# A minibinder interface on monothiol glutaredoxin-5

How can a small helical protein cover a surface where nonpolar side chains, exposed backbone and charges of both signs lie close together? Burying nonpolar groups is generally favorable, but each polar group stripped of water needs a new partner. Here a 63-residue minibinder faces that problem on mitochondrial monothiol glutaredoxin-5 from leotiomyceta. All structures and binding outcomes below are computed predictions, and none comes from an assay.

Target sequence: MWSRSLISSGFRQAARPVTRQTIARPAPFLTTFQNRWLSAQTKEAIEKAVGSAPVVLFMKGTPELPQCGFSRASIQILGLQGVDPEKFAAFNVLEDAELRSGIKEFSDWPTIPQLYIDKEFVGGCDILVSMHQDGSLAKMLEEKNVLAAAEGAEGESKE

Starting binder sequence: QNYSRPLRRAIREFMTILAYFPNLSIREIREFFQDLIDELDDPRDKRDLRRIRREYVARVKAQ

Computed backbone of the complex, before any changes:
Amino acid sequence: MWSRSLISSGFRQAARPVTRQTIARPAPFLTTFQNRWLSAQTKEAIEKAVGSAPVVLFMKGTPELPQCGFSRASIQILGLQGVDPEKFAAFNVLEDAELRSGIKEFSDWPTIPQLYIDKEFVGGCDILVSMHQDGSLAKMLEEKNVLAAAEGAEGESKE
Amino acid sequence: QNYSRPLRRAIREFMTILAYFPNLSIREIREFFQDLIDELDDPRDKRDLRRIRREYVARVKAQ
């Protein structure tokens, strides 16, 4: 059916069609099936993405062209804080539907964007905004040593 | 009003954005609402949030 391009991974066929309408059971399936459904491949890819940089943002669009207001606000906040571009990675969930749904299951957080620092989920845009306003985001970023140096300024690191 | 937890979260996220961006245009307000609606799963929550958007935009336009 589809073509191609970027959707080729999202669609298919792995799908077993099973298909018909198999049913709506009233009984709860209290099996391990109640754990999050996240393919091993998708989970592994997400873990790799989350570990690819000290600061990772899953967003709609790219930092240069955010495609929703919440993602734009999050990128603006990270830029205002001075996050070092060499310690930052962004992943556009609109390019991969499995990533988009998978990251929500991975974090147990229902919305995009999602910020990770040192592989730990920090929050979505509302949490970033709140932490930015109360100063705790700046403190966290400084403690994680992910801020860009202001041209050779000396941060007095404590050893 | 007995909104679901996902809908209450969406409303809170919007209010947090308003606190940070106090001068949003009507177009930007509609965009934030649409982004929130797109992330809801329950059609009833989507319907309620669309109604909230309509009421809020009307209120802003009356100013």
């Amino acid at each position: 059916m589809w073509s191609r391009s970027l959707i080729s991974s999202g669609f298919r066929q792995a799908a077993r069609p099973v298909t018909r309408q198999t049913i709506a059971r009233p009984a709860p399936f209290l099996t391990t099936f109640q754990n999050r459904w996240l393919s091993a491949q998708t989970k592994e890819a997400i873990e790799k993405a989350v570990g690819s940089a000290p600061v990772v943002l899953f967003m709609k669009g790219t930092p240069e062209l955010p495609q929703c207001g919440f993602s734009r606000a999050s990128i603006q906040i990270l830029g205002l804080q001075g996050v070092d571009p060499e310690k930052f990675a962004a992943f556009n969930v609109l390019e991969d539907a499995e990533l988009r749904s998978g990251i929500k299951e991975f974090s147990d957080w229902p919305t995009i964007p999602q910020l990770y620092i040192d592989k730990e989920f920090v929050g979505g845009c509302d949490i970033l905004v709140s932490m930015h306003q109360d100063g705790s985001l700046a403190k966290m970023l400084e403690e994680k040593n992910v801020l860009a140096a202001a041209e050779g300024a000396e941060g007095e690191s404590k050893e | 009003q007995n909104y679901s937890r996902p809908l209450r979260r969406a409303i809170r996220e919007f209010m947090t954005i308003l606190a940070y961006f106090p001068n949003l245009s009507i177009r930007e307000i509609r965009e934030f609402f649409q982004d929130l609606i797109d992330e809801l799963d329950d059609p009833r929550d989507k319907r309620d949030l669309r109604r909230i958007r309509r009421e809020y935009v009307a209120r802003v336009k009356a100013q």

Each design is built on the best one so far, called the reference, and compared with it. Substitutions are always in the binder.

## Helix 2 and the target's C68 to F70 segment

The L36->Q form of the binder is predicted to grip the target less tightly than the starting design. L36, on binder helix 2, rests against target F70, while the glutamine variant has no reliable pose. A polar amide is probably a poorer neighbor for the aromatic ring than leucine's hydrocarbon.

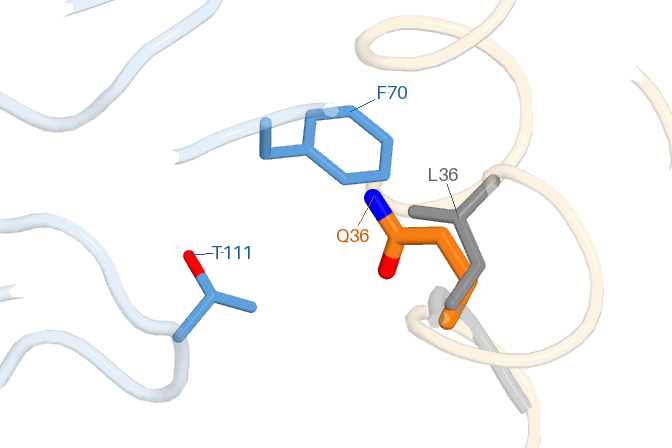
L36->Q beside target F70 and T111, with the old side chain in gray, the new one in orange and target residues in blue. Here and below, any dashes link polar atoms that lie close in one sampled model; the text counts only contacts that most of the models share.

With D35->A in place, predicted binding falls. D35, also on helix 2, lies against target C68 and F70 and hydrogen bonds to the backbone of target G69. The variant cannot be placed with confidence, but a methyl side chain cannot make that bond, which may explain the loss.

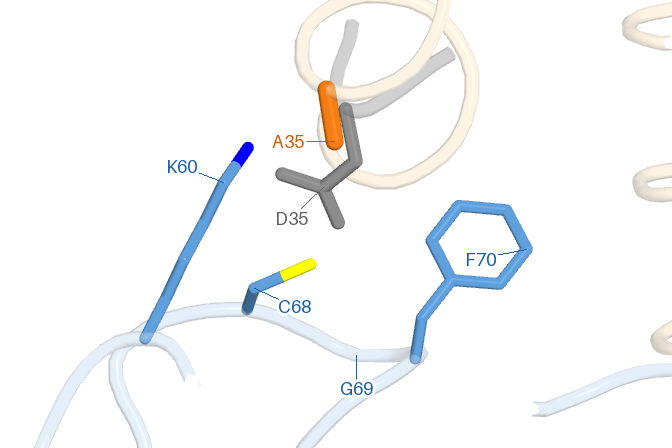
D35->A with target K60, C68, G69 and F70.

Due to D35->S, the modeled interaction is undermined, and the pose is again uncertain. Serine can hydrogen bond, but it is shorter than aspartate and uncharged. Together with the alanine result, this suggests that the target backbone at G69 favors a carboxylate's reach or charge.

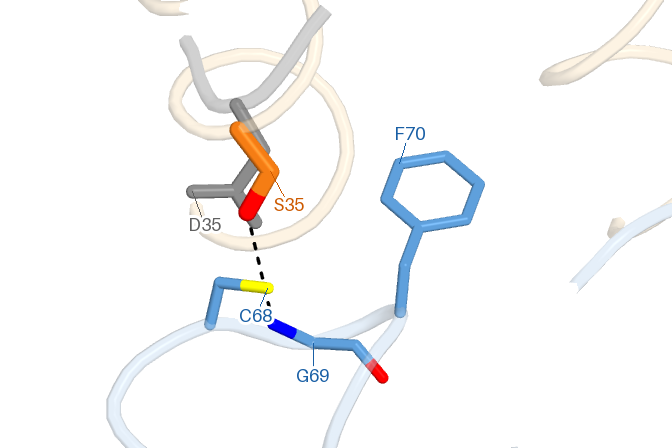
D35->S with target C68, G69 and F70.

The modeled complex suggests that F32->L tightens binding greatly, and this design becomes the reference. On helix 2, leucine covers target G69 and F70 just as phenylalanine does. The contact changes come on helix 1: binder R5 gains a salt bridge to target D108 and a hydrogen bond to its backbone, binder P6 meets target P110, and binder Y20 leaves target I77. The smaller side chain may let the whole binder settle better.

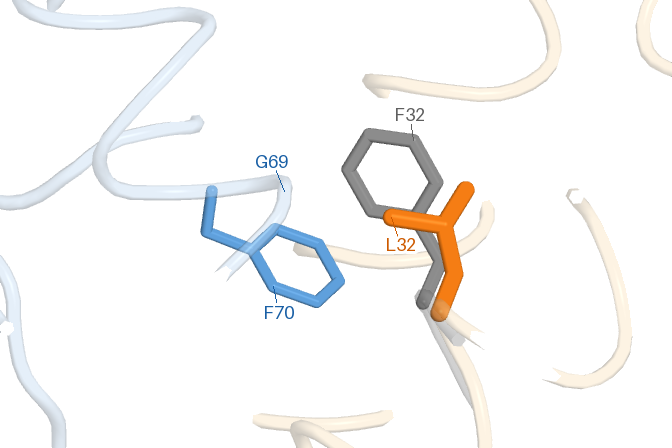
F32->L with target G69 and F70.

Upon L32->E and D38->Q together, the complex is predicted to form far less readily. Binder E32 still touches target F70 and hydrogen bonds to the G69 backbone. Further along helix 2, the backbone bond from D38 to target R100 gives way to a glancing contact. The pose shifts, with binder Y20 leaving target H132 for A73 and I77. A charge beside the F70 ring may be costly, but either substitution could contribute.

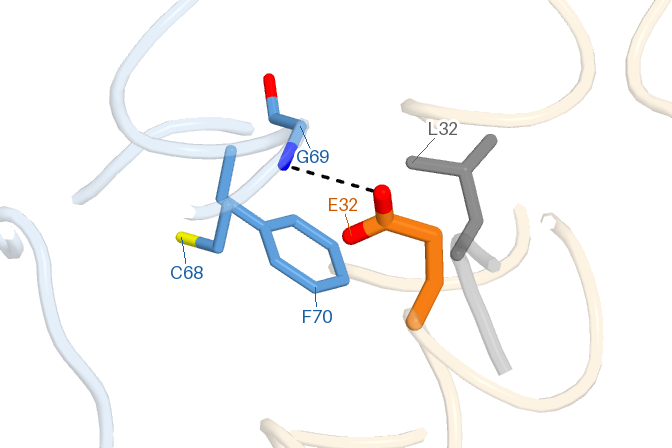
L32->E with target C68, G69 and F70.

The D38->A form is expected to hold the target far less tightly. The hydrogen bond to target R100 disappears, and alanine only grazes that residue. Because the bond uses the binder's backbone, the contacts do not directly explain why the side chain matters. Aspartate may support the local conformation or complement the nearby positive charge.

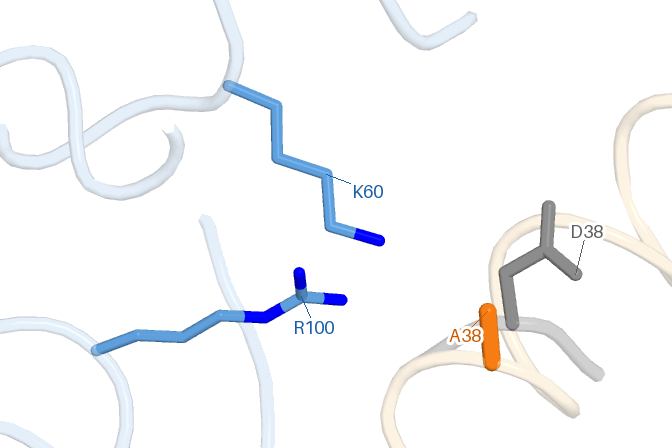
D38->A with target K60 and R100.

With L32->Q in place, computed binding falls sharply. Glutamine stays against target F70 but loses G69. Elsewhere, binder E39 loses its hydrogen bond to the backbone of target I112, and binder D41 its salt bridge to target K104. Position 32 appears to favor a side chain that is both nonpolar and moderate in size.

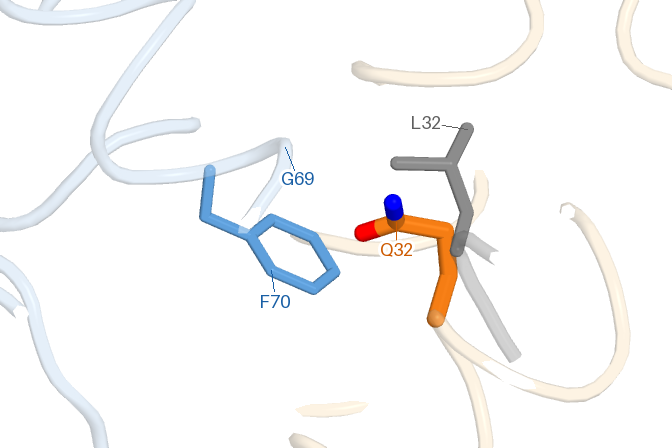
L32->Q with target G69 and F70.

## Charged and nonpolar contacts around target P110 to I112

Due to E13->L and E39->R, the predicted interaction is severely undermined, and no dependable pose emerges. In the reference, E13 on helix 1 hydrogen bonds to target T111, while E39 on helix 2 forms salt bridges with target K60, R100 and K104. Leucine cannot supply that hydrogen bond, and arginine would bring positive charge into a positive cluster. The pair does not separate these likely costs.

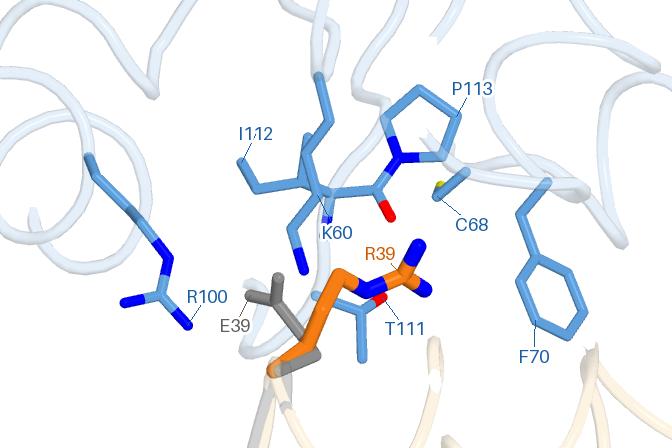
E39->R, laid onto the earlier design's pose, with target K60, R100, T111 and I112 among the residues drawn.

The model suggests that R5->H with E13->H greatly loosens binding relative to the reference. Both positions are on helix 1, where R5 pairs with target D108 and E13 touches target F70, T111 and D126. The variant's placement is unresolved. Histidine, mostly neutral, is probably a poor stand-in for either long, charged side chain.

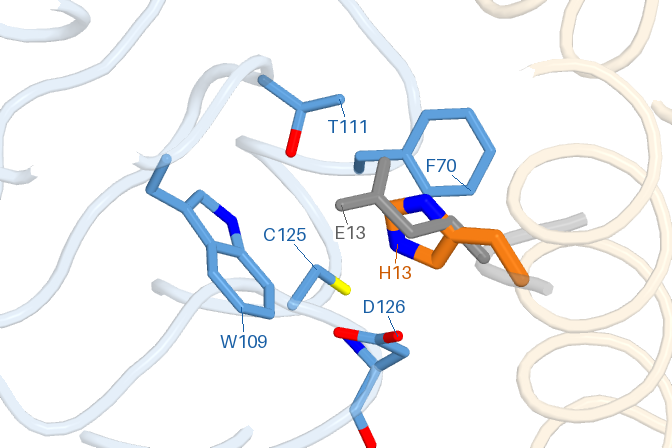
E13->H with target F70, W109, T111, C125 and D126.

Upon E13->H alone, the complex is predicted to form far less readily, again without a trustworthy pose. This substitution is thus enough for a large loss, leaving the effect of R5->H unknown. Although binder E13 sits near the like charge of target D126, its fit and its bond to target T111 seem to outweigh the repulsion.

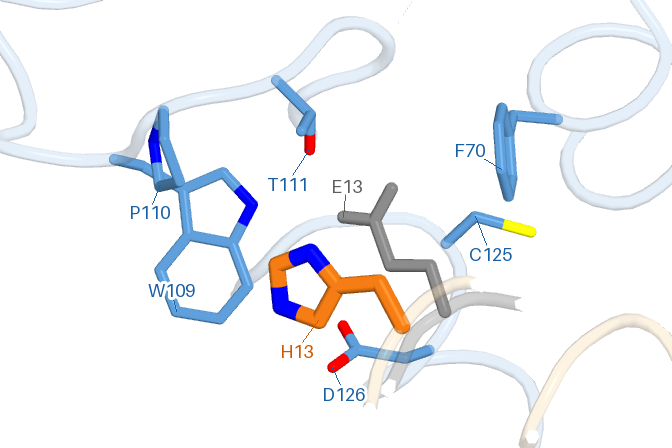
E13->H with target F70, W109, P110, T111, C125 and D126.

The L36->Q form, now made in the reference carrying L32, is predicted to grip far less tightly. Glutamine still reaches target F70, but binder E13 loses that ring. Binder E39 gains packing against target K104 while losing T111 and its bond to the I112 backbone. A polar group at position 36 seems to unsettle its neighbors even when its own contact survives.

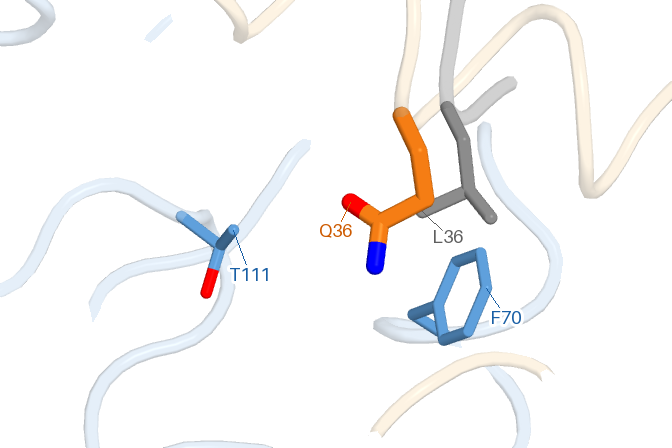
L36->Q with target F70 and T111.

With P6->F in place, modeled binding falls steeply. Phenylalanine, early in helix 1, meets target P110 as proline does. However, binder R5 and E39 lose their hydrogen bonds to the target backbone at D108 and I112, respectively. The larger ring may hold the binder away from this loop, or proline's rigidity may help shape the start of the helix.

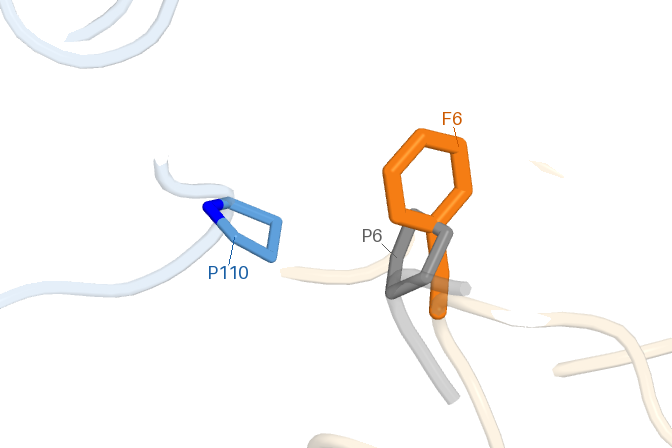
P6->F with target P110.

## The flanks: target D126 to Q133 and the basic patch

Due to Y20->Q and L36->Y, the computed interaction is badly undermined, and the binder has no well-defined position. In the reference, Y20 on helix 1 lies against target V129, H132 and Q133 and hydrogen bonds to H132. Glutamine gives up that broad aromatic surface, while tyrosine at binder position 36 may crowd target F70. Neither can be singled out as the cause.

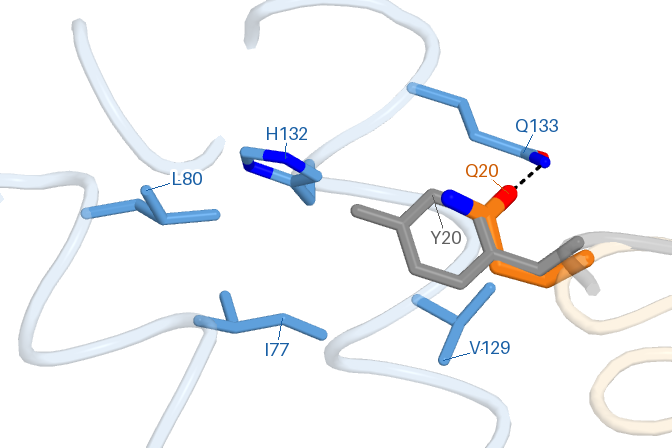
Y20->Q with target I77, L80, V129, H132 and Q133.

The modeled complex suggests that R12->Q leaves binding about the same, and the reference keeps R12. Arginine and glutamine alike only brush target D126 from helix 1. Despite the opposite charges, the arginine forms no salt bridge there, so there is probably little to lose.

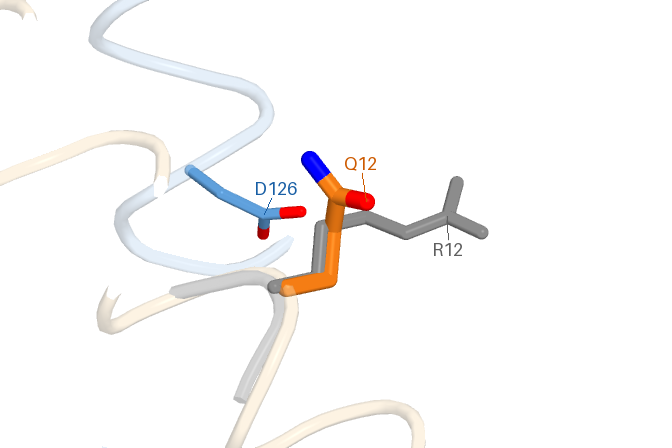
R12->Q with target D126.

Upon E39->S, the complex is expected to form far less readily, and its geometry becomes uncertain. Binder E39 pairs with the basic patch of target K60, R100 and K104, rests on T111 and I112, and bonds to the I112 backbone. Serine has neither the charge nor the reach, which suggests that polarity alone is insufficient here.

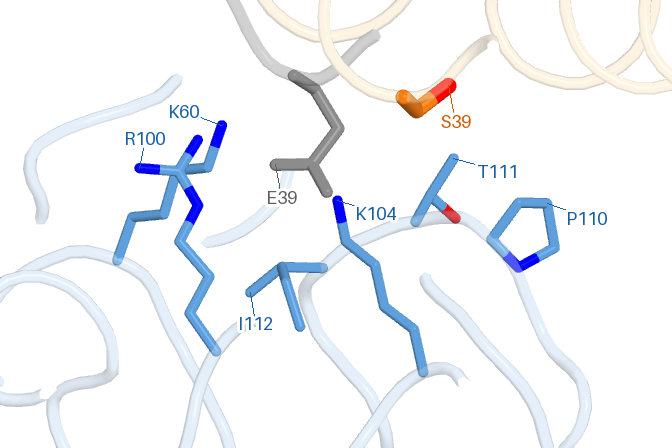
E39->S with target K60, R100, K104, P110, T111 and I112.

The form carrying L36->K and R47->A is predicted to grip the target far less tightly. Lysine keeps contact with target F70 and adds a hydrogen bond to the I112 backbone. Meanwhile, binder E39 loses its salt bridges to target R100 and K104, and binder D41 its bridge to K104. Position 47, on helix 3, makes no lasting target contact in either form. Lysine's charge beside the binder's acidic residues is therefore the likelier cause, though it is not tested alone.

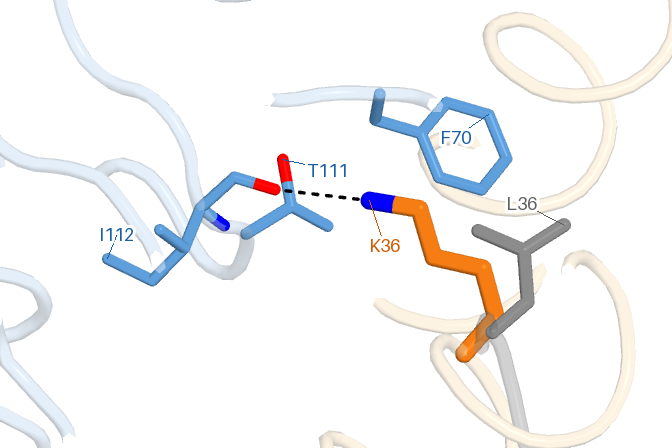
L36->K with target F70, T111 and I112.

With Y20->V in place, predicted binding drops sharply. Valine still touches target V129 and Q133 but loses both the packing and the hydrogen bond at H132. At the other end of helix 1, binder R5 and P6 release target D108 and P110. Tyrosine's long ring may thus help seat the entire helix.

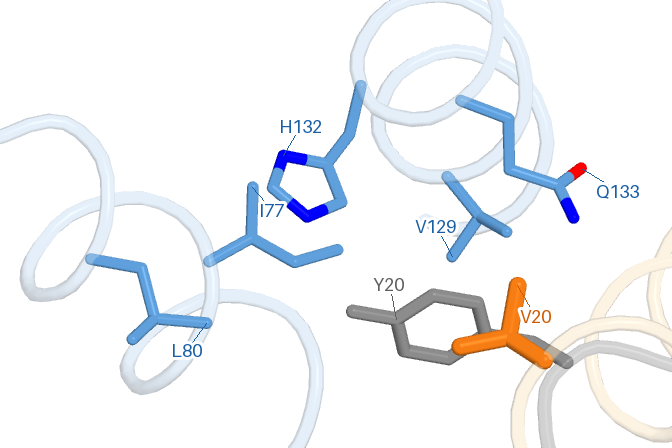
Y20->V with target I77, L80, V129, H132 and Q133.

## The surfaces around target A73 and K60

Due to I17->L, the modeled interaction is reinforced, and this design becomes the reference. Isoleucine on helix 1 touches target F70 and C125, whereas leucine touches F70 and A73. The two are equal in size, so the gain probably comes from shape, as leucine branches farther from the backbone. Its greater preference for helices may also help.

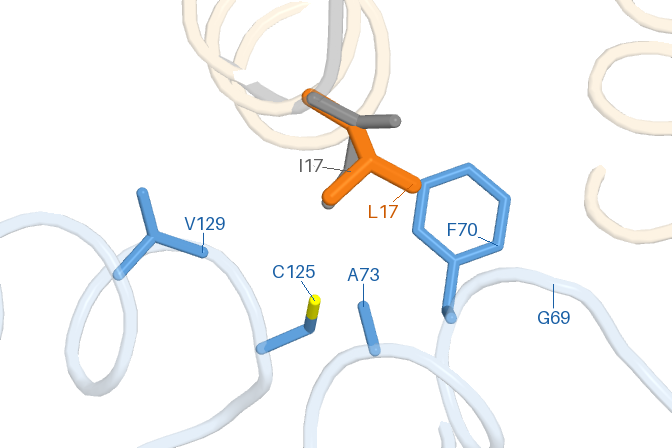
I17->L with target G69, F70, A73, C125 and V129.

The modeled complex suggests that F21->L with E39->D tightens binding, and both are carried forward. In the loop after helix 1, F21 touches target A73, while L21 has no steady partner. The shorter D39 keeps the salt bridge to target K60, gives up those to R100 and K104, and makes a hydrogen bond to the I112 backbone that E39 lacks in the preceding reference. Binder E13 gains a bond to the backbone of target D126, and binder Y20 loses its bond to target H132. Aspartate may fit more snugly, but these mixed changes do not clearly explain the gain, and neither substitution can take sole credit.

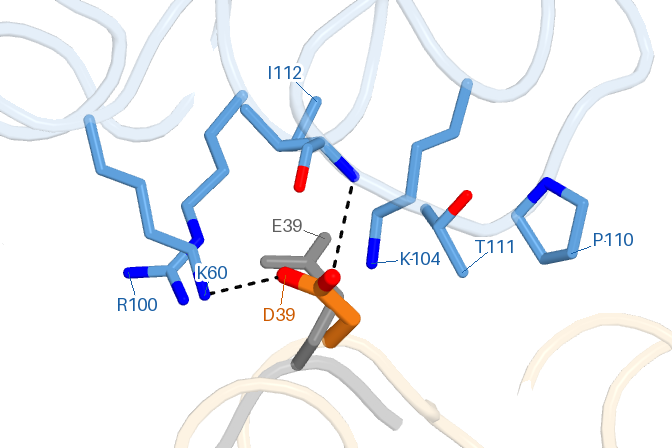
E39->D with target K60, R100, K104, P110, T111 and I112.

## The whole interface

The best design overall carries I17->L, F21->L, F32->L and E39->D. It is predicted to bind far better than the start, with a confidently modeled interface.

Final binder sequence: QNYSRPLRRAIREFMTLLAYLPNLSIREIRELFQDLIDDLDDPRDKRDLRRIRREYVARVKAQ

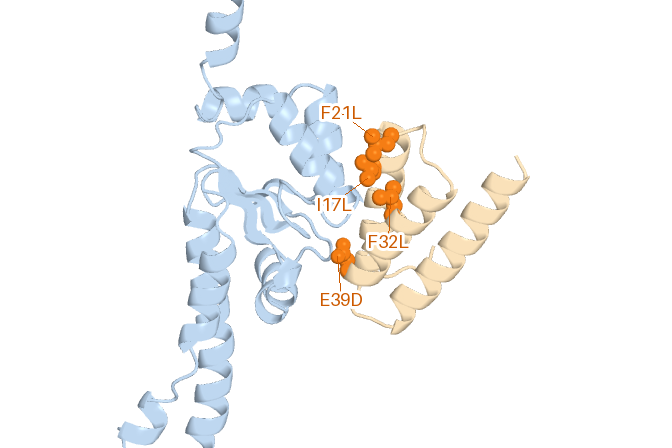
The whole final complex, with the target in pale blue, the binder in pale orange and side chains that differ from the start as orange spheres.

The predictions favor a binder that surrounds target F70 with medium-sized nonpolar side chains, namely leucines at positions 17, 32 and 36. On one flank they favor tyrosine at binder position 20, long enough to span target V129, H132 and Q133. At the start of that helix, binder P6 suits target P110, and binder R5 pairs with target D108, although R5 is never varied alone.

Around this center, the predictions favor acidic binder residues: D35 at the backbone of target G69, E13 at target T111, D38 near target R100, and a carboxylate at position 39 facing target K60 and I112. Aspartate serves at 39, at least alongside L21. Binder position 12 tolerates glutamine, and position 21 need not touch the target.

The changes to avoid, as modeled, are polar or charged side chains at 32 and 36, a bulky ring at 6, a short side chain at 20, and loss of the carboxylate at 13, 35, 38 or 39.